Interviewer: The target is the glycine cleavage system H protein from Paenibacillaceae: MNQGEEIRYSEEHTWVRQEGKRVRLGMTDFAQNELGDIVFVELPETGDALKAGEPFGSVESIKSVTELYSPVSGKVVETNRALLELPGQVNLTPYASWMVVVELADPSELDKLWSKAKYEETFGTEEQ

The starting nanobody, numbered sequentially along its chain, is: EVQLVESGGGLVQAGGSLRLSCVASGINLDEYLLAWYRQPPGNERDWVATIAGDQTAYADSVKGRFTVSRDNAKNTLYLQMNSLEPEDTATYYCWDQEANIWGQGTLVTVSS

Structure prediction before any mutation:
């Protein structure tokens, strides 16, 4: 069993996949399901700084606009520009639809994040 | 170990057609998002086309002329390019979202 790409979760519905000194960030299945069809995604540019607890982008569904909050601090080293062209991929494959890759300034910020079990216990309906 | 290899580029006259291939090894190209990008000489890499599951999207400059498709049995992504214009001259790259990797590129030159 391989657990090398353990996904962690924020209370603000951002998932985090660690890849060495870098992480990928995206939106959880629970959050995309609550929002409905996503029609627009706004993401930071390569080189932008993120700060834990602050917005790094936004998504727009037919119902609302929601800010994306970063669970980590660091520098954006990649932005998934394909999501700007096919934003509905966040709905269809949320965990393959990474939004940014961040080079961590403070890896200890990952210790505050939730396991899948804690996340699902708290929000309760993701696998339905 | 994970590799994408583009092929099918070459010199073609304006109005002509060309089919590019991108063969993947070390990964499967099933339901994941795959894209073609191109880098014109002296310019930045631009998005061309994306395929994800049954969905496709195209840059405005290529709509109606280019078609992206996938053959999962051959683990291959295709770009059919018709009605080529000199402005389509570029090195074409395929990209796999899941692995976040690029191919080496294949050069397409469209002469007027």
């Amino acid at each position: 069993m391989n657990q090398g790409e353990e996904i962690r979760y924020s209370e603000e519905h951002t998932w985090v996949r660690q890849e060495g000194k870098r992480v990928r960030l995206g939106m959880t299945d629970f959050a995309q399901n609550e929002l409905g069809d996503i029609v627009f995604v706004e993401l930071p540019e390569t080189g932008d700084a993120l700060k834990a607890g602050e917005p790094f982008g936004s998504v727009e569904s037919i119902k609302s606009v929601t800010e994306l909050y970063s669970p980590v601090s660091g520098k954006v080293v990649e932005t998934n520009r394909a999501l700007l062209e096919l934003p509905g991929q966040v709905n269809l494959t949320p965990y393959a639809s990474w939004m940014v890759v961040v080079e961590l300034a403070d890896p200890s910020e990952l210790d505050k994040l939730w396991s899948k079990a804690k996340y699902e216990e708290t929000f309760g309906t993701e696998e339905q | 170990e994970v590799q994408l290899v583009e092929s099918g580029g070459g010199l073609v006259q304006a109005g002509g057609s060309l089919r590019l291939s991108c063969v993947a090894s070390g990964i499967n190209l099933d339901e994941y998002l795959l894209a073609w990008y191109r880098q014109p000489p002296g310019n930045e890499r631009d998005w061309v086309a994306t395929i994800a599951g049954d969905q496709t999207a195209y840059a405005d400059s290529v709509k109606g002329r280019f078609t992206v498709s996938r053959d999962n049995a051959k683990n291959t992504l295709y770009l059919q390019m018709n009605s080529l214009e000199p402005e389509d001259t570029a090195t074409y790259y395929c990209w796999d979202q899941e692995a976040n990797i690029w191919g080496q590129g294949t050069l397409v030159t469209v002469s007027s």

Designer: All structures and binding effects here are computed estimates that experiments would have to confirm.

Interviewer: Is E98K predicted to make this nanobody a weaker binder?

Designer: Yes, weaker. Glu98 in the binder's CDR3 hydrogen-bonds through its backbone to target Arg24, and with lysine the complex can't be modelled reliably. A positive charge near that arginine is plausibly repelled. The starting design remains the incumbent.

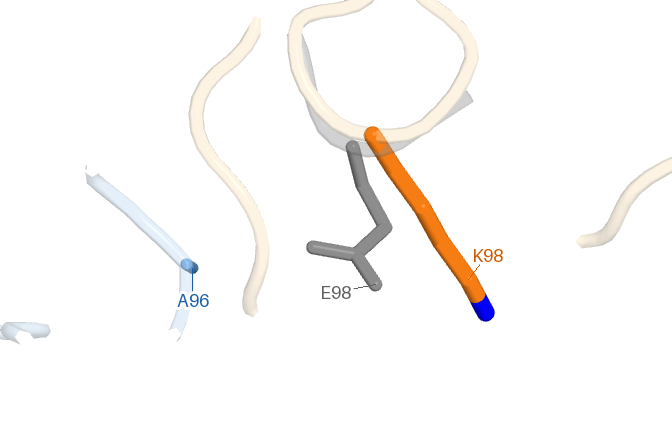
E98K near target Ala96, with the old side chain gray, the new one orange and target residues blue. In every panel, a dashed line is a polar contact in that particular model; some don't hold up in repeat predictions, and the text doesn't count them.

Interviewer: What consequence do Q97N and A99E, both in CDR3, have for binding?

Designer: Predicted binding becomes stronger. Binder Gln97 hydrogen-bonds to target Asn80 and the backbone of Ala96, and through its own backbone to target Trp98. The shorter asparagine keeps those bonds and trades packing against Trp98 for a further hydrogen bond to it. Glu99, like the alanine, only grazes target Arg24, and now Met1 too. Binder Tyr37 and Trp95 gain packing against target Arg81 and Asn80, respectively. Neither mutation can take sole credit, and both enter the new incumbent.

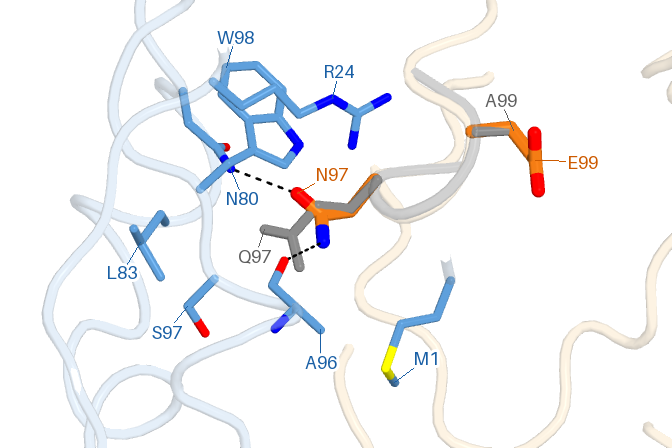
Q97N and A99E with target Met1, Arg24, Asn80, Ala96 and Trp98.

Interviewer: Is the candidate with Q55R and N97L a stronger binder?

Designer: No, it's predicted to be far weaker, with no dependable pose. Gln55 in the binder's CDR2 rests against target Leu86, where arginine would bring extra length and charge. Leucine at 97 can't supply asparagine's side-chain hydrogen bonds. Either could be responsible, and the incumbent stays.

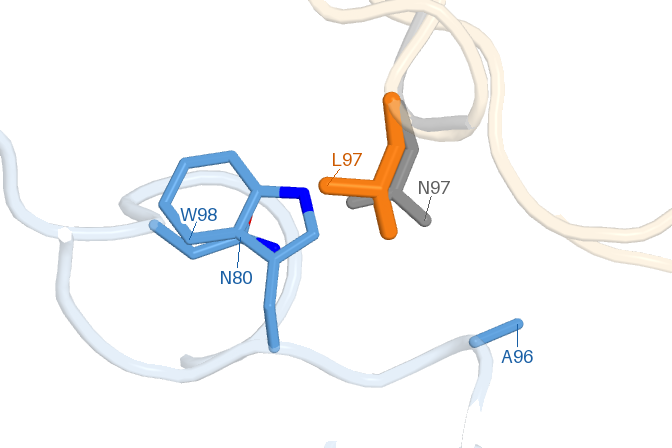
N97L laid onto the incumbent's pose, with target Asn80, Ala96 and Trp98.

Interviewer: Will the target be bound less tightly after A35P and E98Y?

Designer: Yes, far less tightly in the prediction, which settles on no clear arrangement. Ala35, at the end of the binder's CDR1, brushes target Ala82, and proline may distort its strand. Tyrosine also removes the binder's negative charge near target Arg24. Both are dropped.

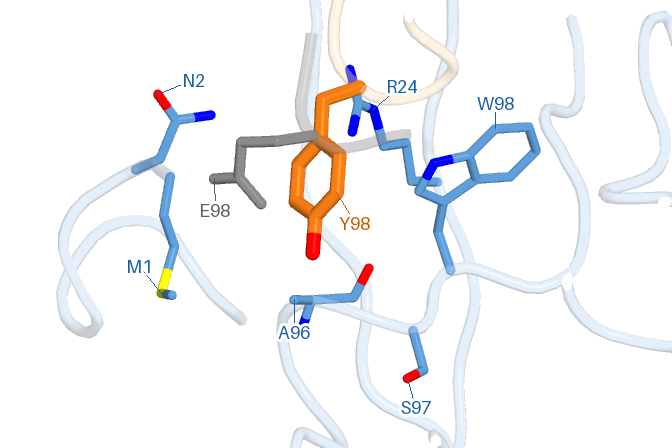
E98Y laid onto the incumbent's pose, with target Arg24, Ala96 and Trp98.

Interviewer: Describe the predicted consequence of A57G with N97D or two.

Designer: Steep decline, with the binder's placement left uncertain. Glycine removes the CDR2 methyl group lying against target Leu86. Aspartate resembles binder Asn97 in shape, but its side chain can't donate a hydrogen bond, as a partner for the backbone carbonyl of target Ala96 must. The effects can't be separated, and neither mutation stays.

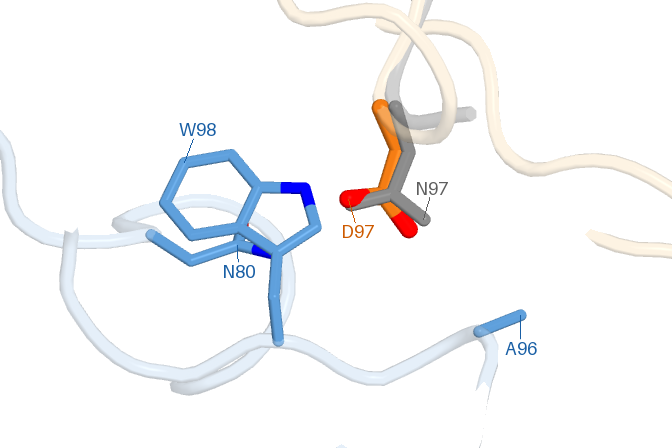
N97D laid onto the incumbent's pose, with target Asn80, Ala96 and Trp98.

Interviewer: Tell me whether L33F improves affinity for the target.

Designer: No, predicted affinity drops sharply. Leu33 in the binder's CDR1 nestles against target Ala82, Leu83 and Leu86, and phenylalanine yields no trustworthy complex. Both are hydrophobic, so I infer that shape matters and the rigid ring fits this patch poorly. Leucine stays.

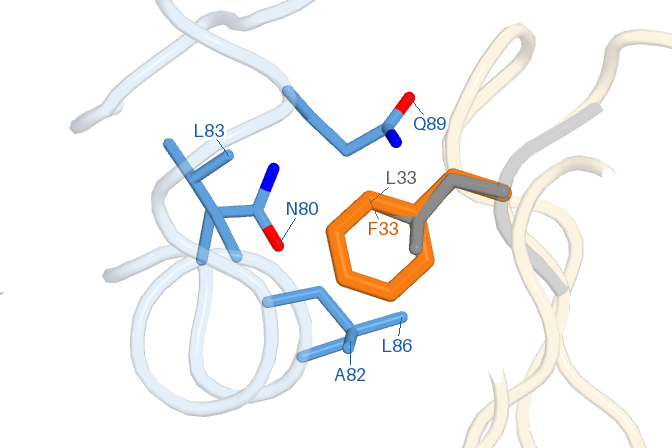
L33F laid onto the incumbent's pose, with target Ala82, Leu83 and Leu86.

Interviewer: Do L33V and T50V make the nanobody a weaker binder?

Designer: Yes, much weaker by prediction, and no convincing pose emerges. Valine may be too short to cover binder Leu33's patch. Thr50 in the binder's CDR2 sits against target Ala82 and Leu86, and valine keeps its shape but loses its hydroxyl. I can't apportion the damage, and the incumbent holds.

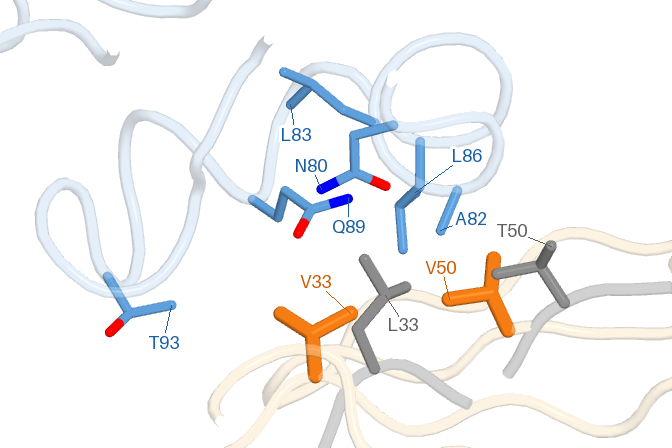
L33V and T50V with target Ala82, Leu83 and Leu86.

Interviewer: What consequence does E99P have for binding?

Designer: Binding is predicted to strengthen. Binder Glu99 only skims target Met1 and Arg24, whereas Pro99 hydrogen-bonds to Arg24 through its backbone. Binder Glu98 exchanges its own backbone bond for a salt bridge with that arginine, so proline may be holding CDR3 in a useful shape. Binder Tyr32 gains packing against target Ala96, binder Leu33 shifts from target Ala82 toward Gln89, and binder Trp95 loses its packing against target Trp98. This becomes the incumbent.

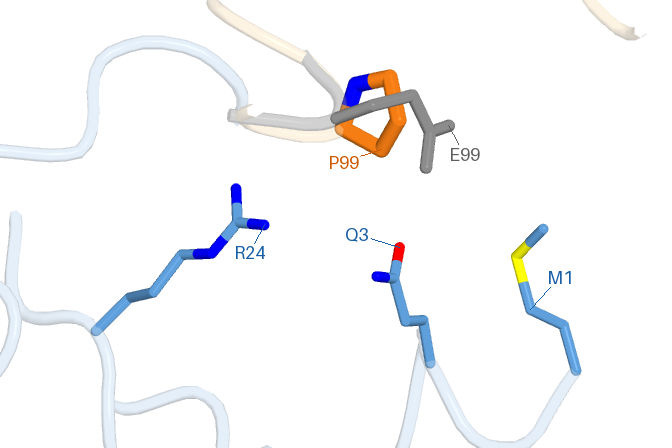
E99P with target Met1, Gln3 and Arg24.

Interviewer: Is the candidate with D30G and Y32G, both in CDR1, a stronger binder?

Designer: Yes, stronger in the model. Binder Tyr32 lies against target Thr93 and Ala96, and glycine gives that up. Position 30 has no lasting target contact before or after. Binder Leu33 moves back from target Gln89 to Ala82. Perhaps a more flexible loop seats it better, but the contacts don't fully explain the gain. Both glycines join the incumbent.

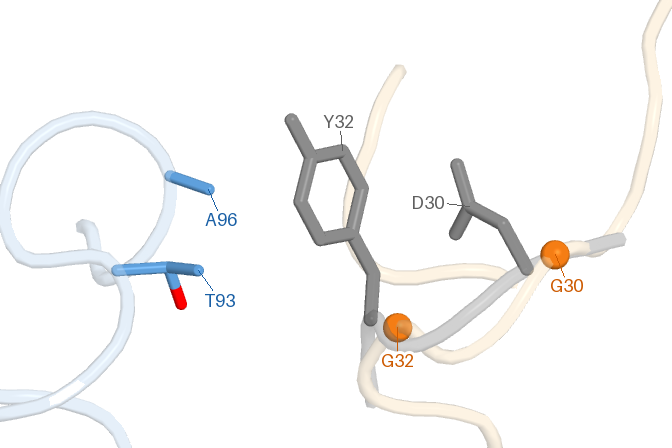
D30G and Y32G with target Thr93 and Ala96.

Interviewer: Will the target be bound less tightly after P99I?

Designer: Yes, less tightly, as computed. Isoleucine loses binder Pro99's backbone bond to target Arg24 and makes only glancing contact. Binder Glu98 regains a backbone bond to Arg24 but loses its salt bridges with target Arg17 and Arg24. That suggests position 99 matters partly through how it presents its neighbor. Proline stays.

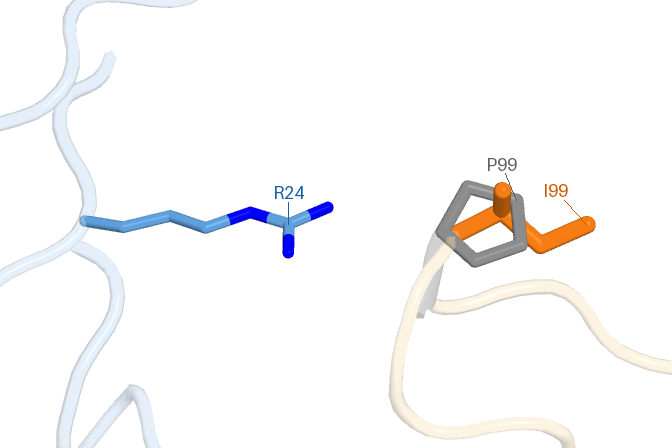
P99I with target Arg24.

Interviewer: Briefly, what is the predicted consequence of L33R with N97K?

Designer: Marked decline, with no reliable docking. Arginine would put a charge on the hydrophobic patch that binder Leu33 covers. Lysine would replace binder Asn97's compact amide with a long, charged chain ill-suited to bonding with target Asn80, Ala96 and Trp98 at once. Either might be enough, and both are discarded.

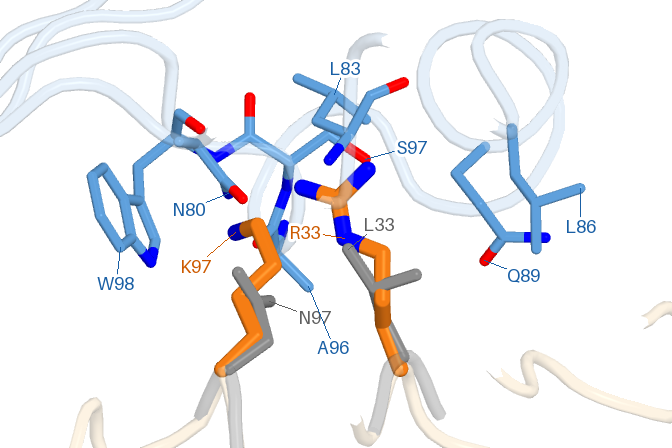
L33R and N97K laid onto the incumbent's pose, with target Asn80, Leu83, Leu86, Ala96 and Trp98.

Interviewer: Does A57T improve affinity?

Designer: No, predicted affinity falls a long way, and the pose becomes uncertain. Binder Ala57 only lightly touches target Glu85 and Leu86, so its contacts offer little explanation. There may be no room for a branched side chain. Alanine stays.

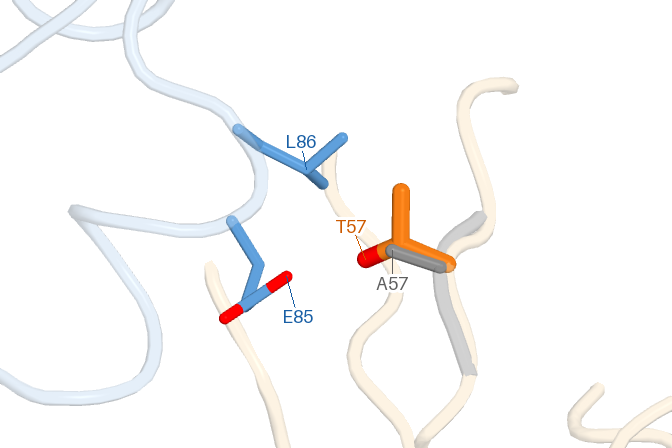
A57T laid onto the incumbent's pose, with target Glu85 and Leu86.

Interviewer: Do A52R and N100K make it a weaker binder?

Designer: Yes, far weaker in the prediction, with no credible complex. Ala52 in the binder's CDR2 fits against target Gln89, where arginine may crowd. Asn100 in CDR3 hydrogen-bonds to target Glu78 and leans on target Trp98. Lysine could in principle pair with that glutamate, but this combination can't show whether it does. The incumbent stands.

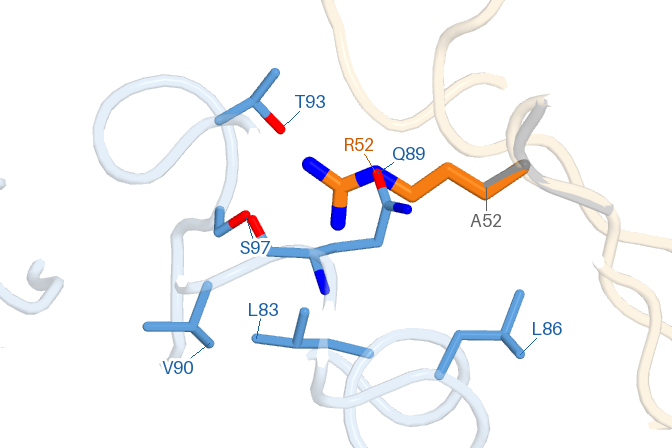
A52R laid onto the incumbent's pose, with target Leu86, Gln89 and Thr93.

Interviewer: What consequence do N28S and L34R have for binding?

Designer: Predicted binding weakens. Neither CDR1 position keeps steady contact with the target, before or after, yet binder Tyr37 loses its packing against target Arg81. Position 34 usually faces a nanobody's core, so arginine might disturb the fold, though that is conjecture. Neither is kept.

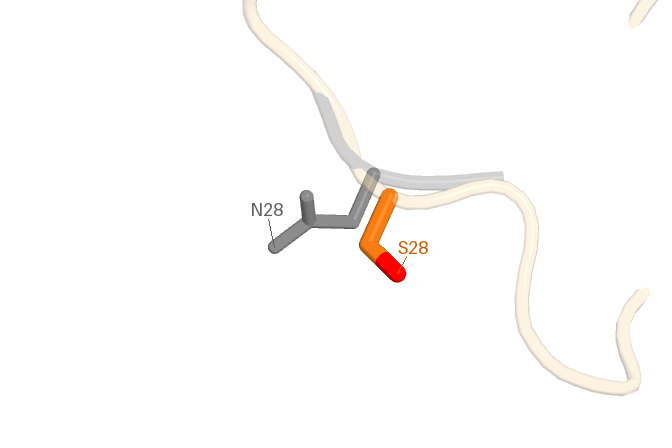
N28S, with no target residue close enough to be drawn.

Interviewer: Is the A52T candidate a stronger binder?

Designer: No, it's predicted to be much weaker, and the model can't place it with assurance. Even this modest enlargement of binder Ala52 is poorly tolerated. Together with the arginine candidate, it suggests that space against target Gln89 is tight. Alanine remains.

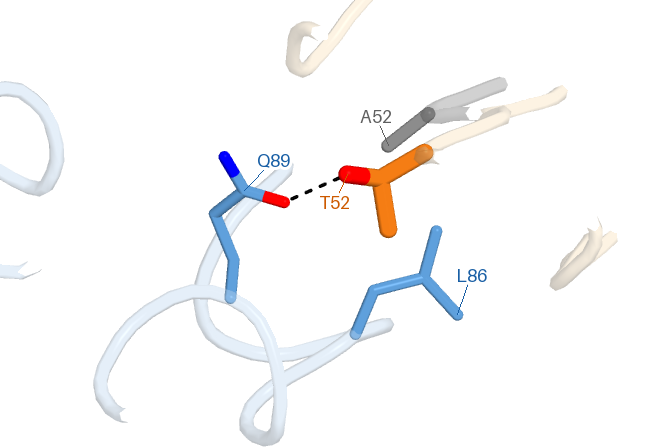
A52T with target Leu86 and Gln89.

Interviewer: Will the target be bound less tightly after I51L and W95Y?

Designer: Yes, far less tightly by prediction, with no settled pose. Ile51 in the binder's CDR2 just skims target Leu86, while Trp95 in CDR3 lies against target Asn80 and Ala82. Tyrosine's smaller ring may cover them poorly, or leucine may alter the binder's internal packing. The incumbent is unchanged.

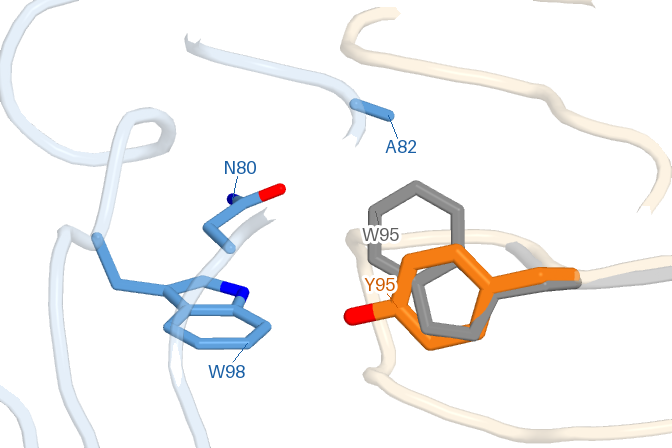
W95Y laid onto the incumbent's pose, with target Asn80, Ala82 and Trp98.

Interviewer: Sum up the predicted consequence of I51T with A57D.

Designer: Severe decline, and the binding geometry is unresolved. Both binder residues sit at the fringe of target Leu86. Aspartate at 57 would bring a negative charge near target Glu85, and threonine at 51 may weaken the hydrophobic support for CDR2. Both explanations are tentative, and neither mutation is adopted.

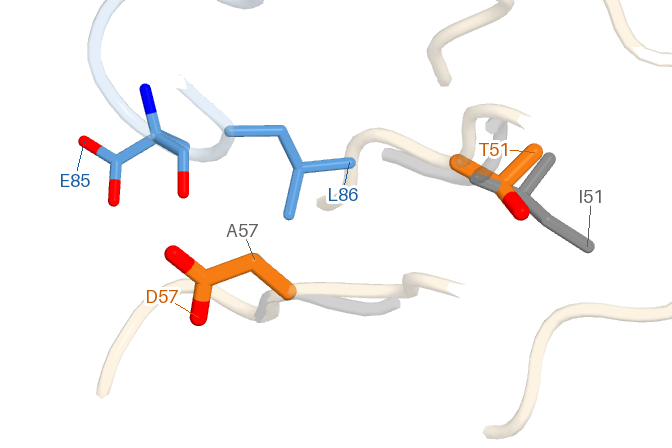
I51T and A57D laid onto the incumbent's pose, with target Glu85 and Leu86.

Interviewer: Tell me whether A35R with T56Q improves affinity.

Designer: No, computed affinity drops steeply, and no well-defined complex appears. Binder Ala35 has only slight contact with target Ala82, as does CDR2's Thr56 with target Leu86. Arginine may be too large for position 35, but such light contacts don't identify the cause. The incumbent stays.

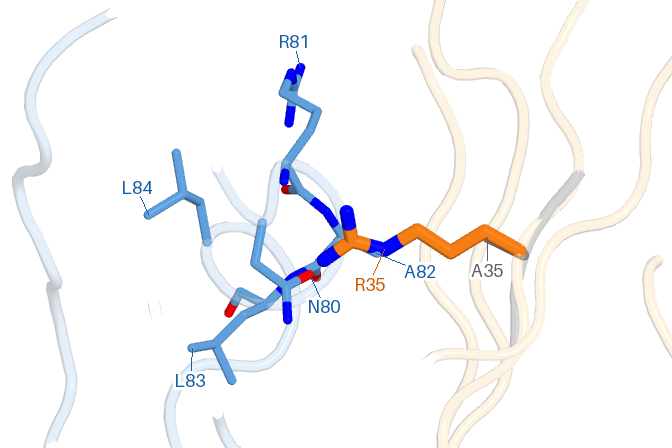
A35R laid onto the incumbent's pose, with target Asn80, Arg81 and Ala82.

Interviewer: Do N97Q and P99A make it a weaker binder?

Designer: Yes, predicted to be far weaker. Both restore starting residues. Binder Gln97 keeps its bonds to target Asn80 and Ala96 and its backbone bond to target Trp98, but loses asparagine's additional bond to that tryptophan. Binder Ala99 retains the backbone bond to target Arg24, and binder Glu98 gains one there, along with packing against target Ala96. However, binder Leu33 loses its packing against target Leu83, and binder Tyr37 and Trp47 lose theirs against target Arg81. I infer that the CDR3 changes together reseat the wider interface. The incumbent holds.

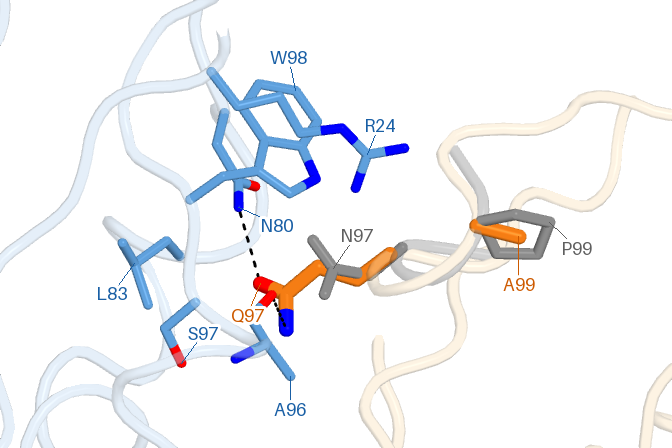
N97Q and P99A with target Arg24, Asn80, Ala96 and Trp98.

Interviewer: Which design is best overall?

Designer: The incumbent carrying D30G, Y32G, Q97N and A99P, the proline having arrived by way of glutamate. It is predicted to bind far better than the start, and its interface is modelled with confidence: EVQLVESGGGLVQAGGSLRLSCVASGINLGEGLLAWYRQPPGNERDWVATIAGDQTAYADSVKGRFTVSRDNAKNTLYLQMNSLEPEDTATYYCWDNEPNIWGQGTLVTVSS

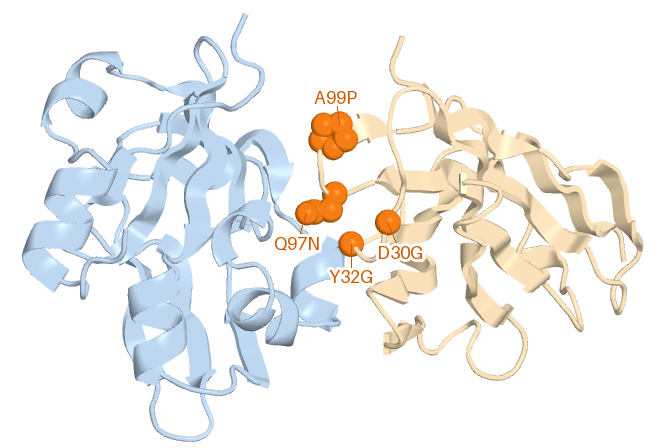
The whole final complex, with the target pale blue, the binder pale orange and side chains that differ from the start as orange spheres.

Interviewer: What does this target want from a binder?

Designer: The predictions favor a close fit over target Ala82, Leu83 and Leu86. Binder Leu33 is central there, supported by Thr50, Gln55 and the broad ring of Trp95. The binder's framework aromatics, Tyr37 and Trp47, cover target Arg81, with Tyr37 also hydrogen-bonding to the backbone of target Ala82 and Trp47 reaching target Glu85. Small alanines suit binder positions 52 and 57, while glycines at 30 and 32 are favored as a pair.

In CDR3, the predictions favor a short neutral amide at 97 for target Asn80, Ala96 and Trp98, and a negative charge at 98 for target Arg17 and Arg24. Proline is preferred at 99, and Asn100 serves target Glu78 and Trp98.

They argue against phenylalanine at binder position 33, threonine at 52 or 57, lysine at 98 and isoleucine at 99. Replacing binder Asn97 or Trp95, or putting arginine at 33, 34, 35 or 52, also looks risky, though that evidence comes only from paired mutations.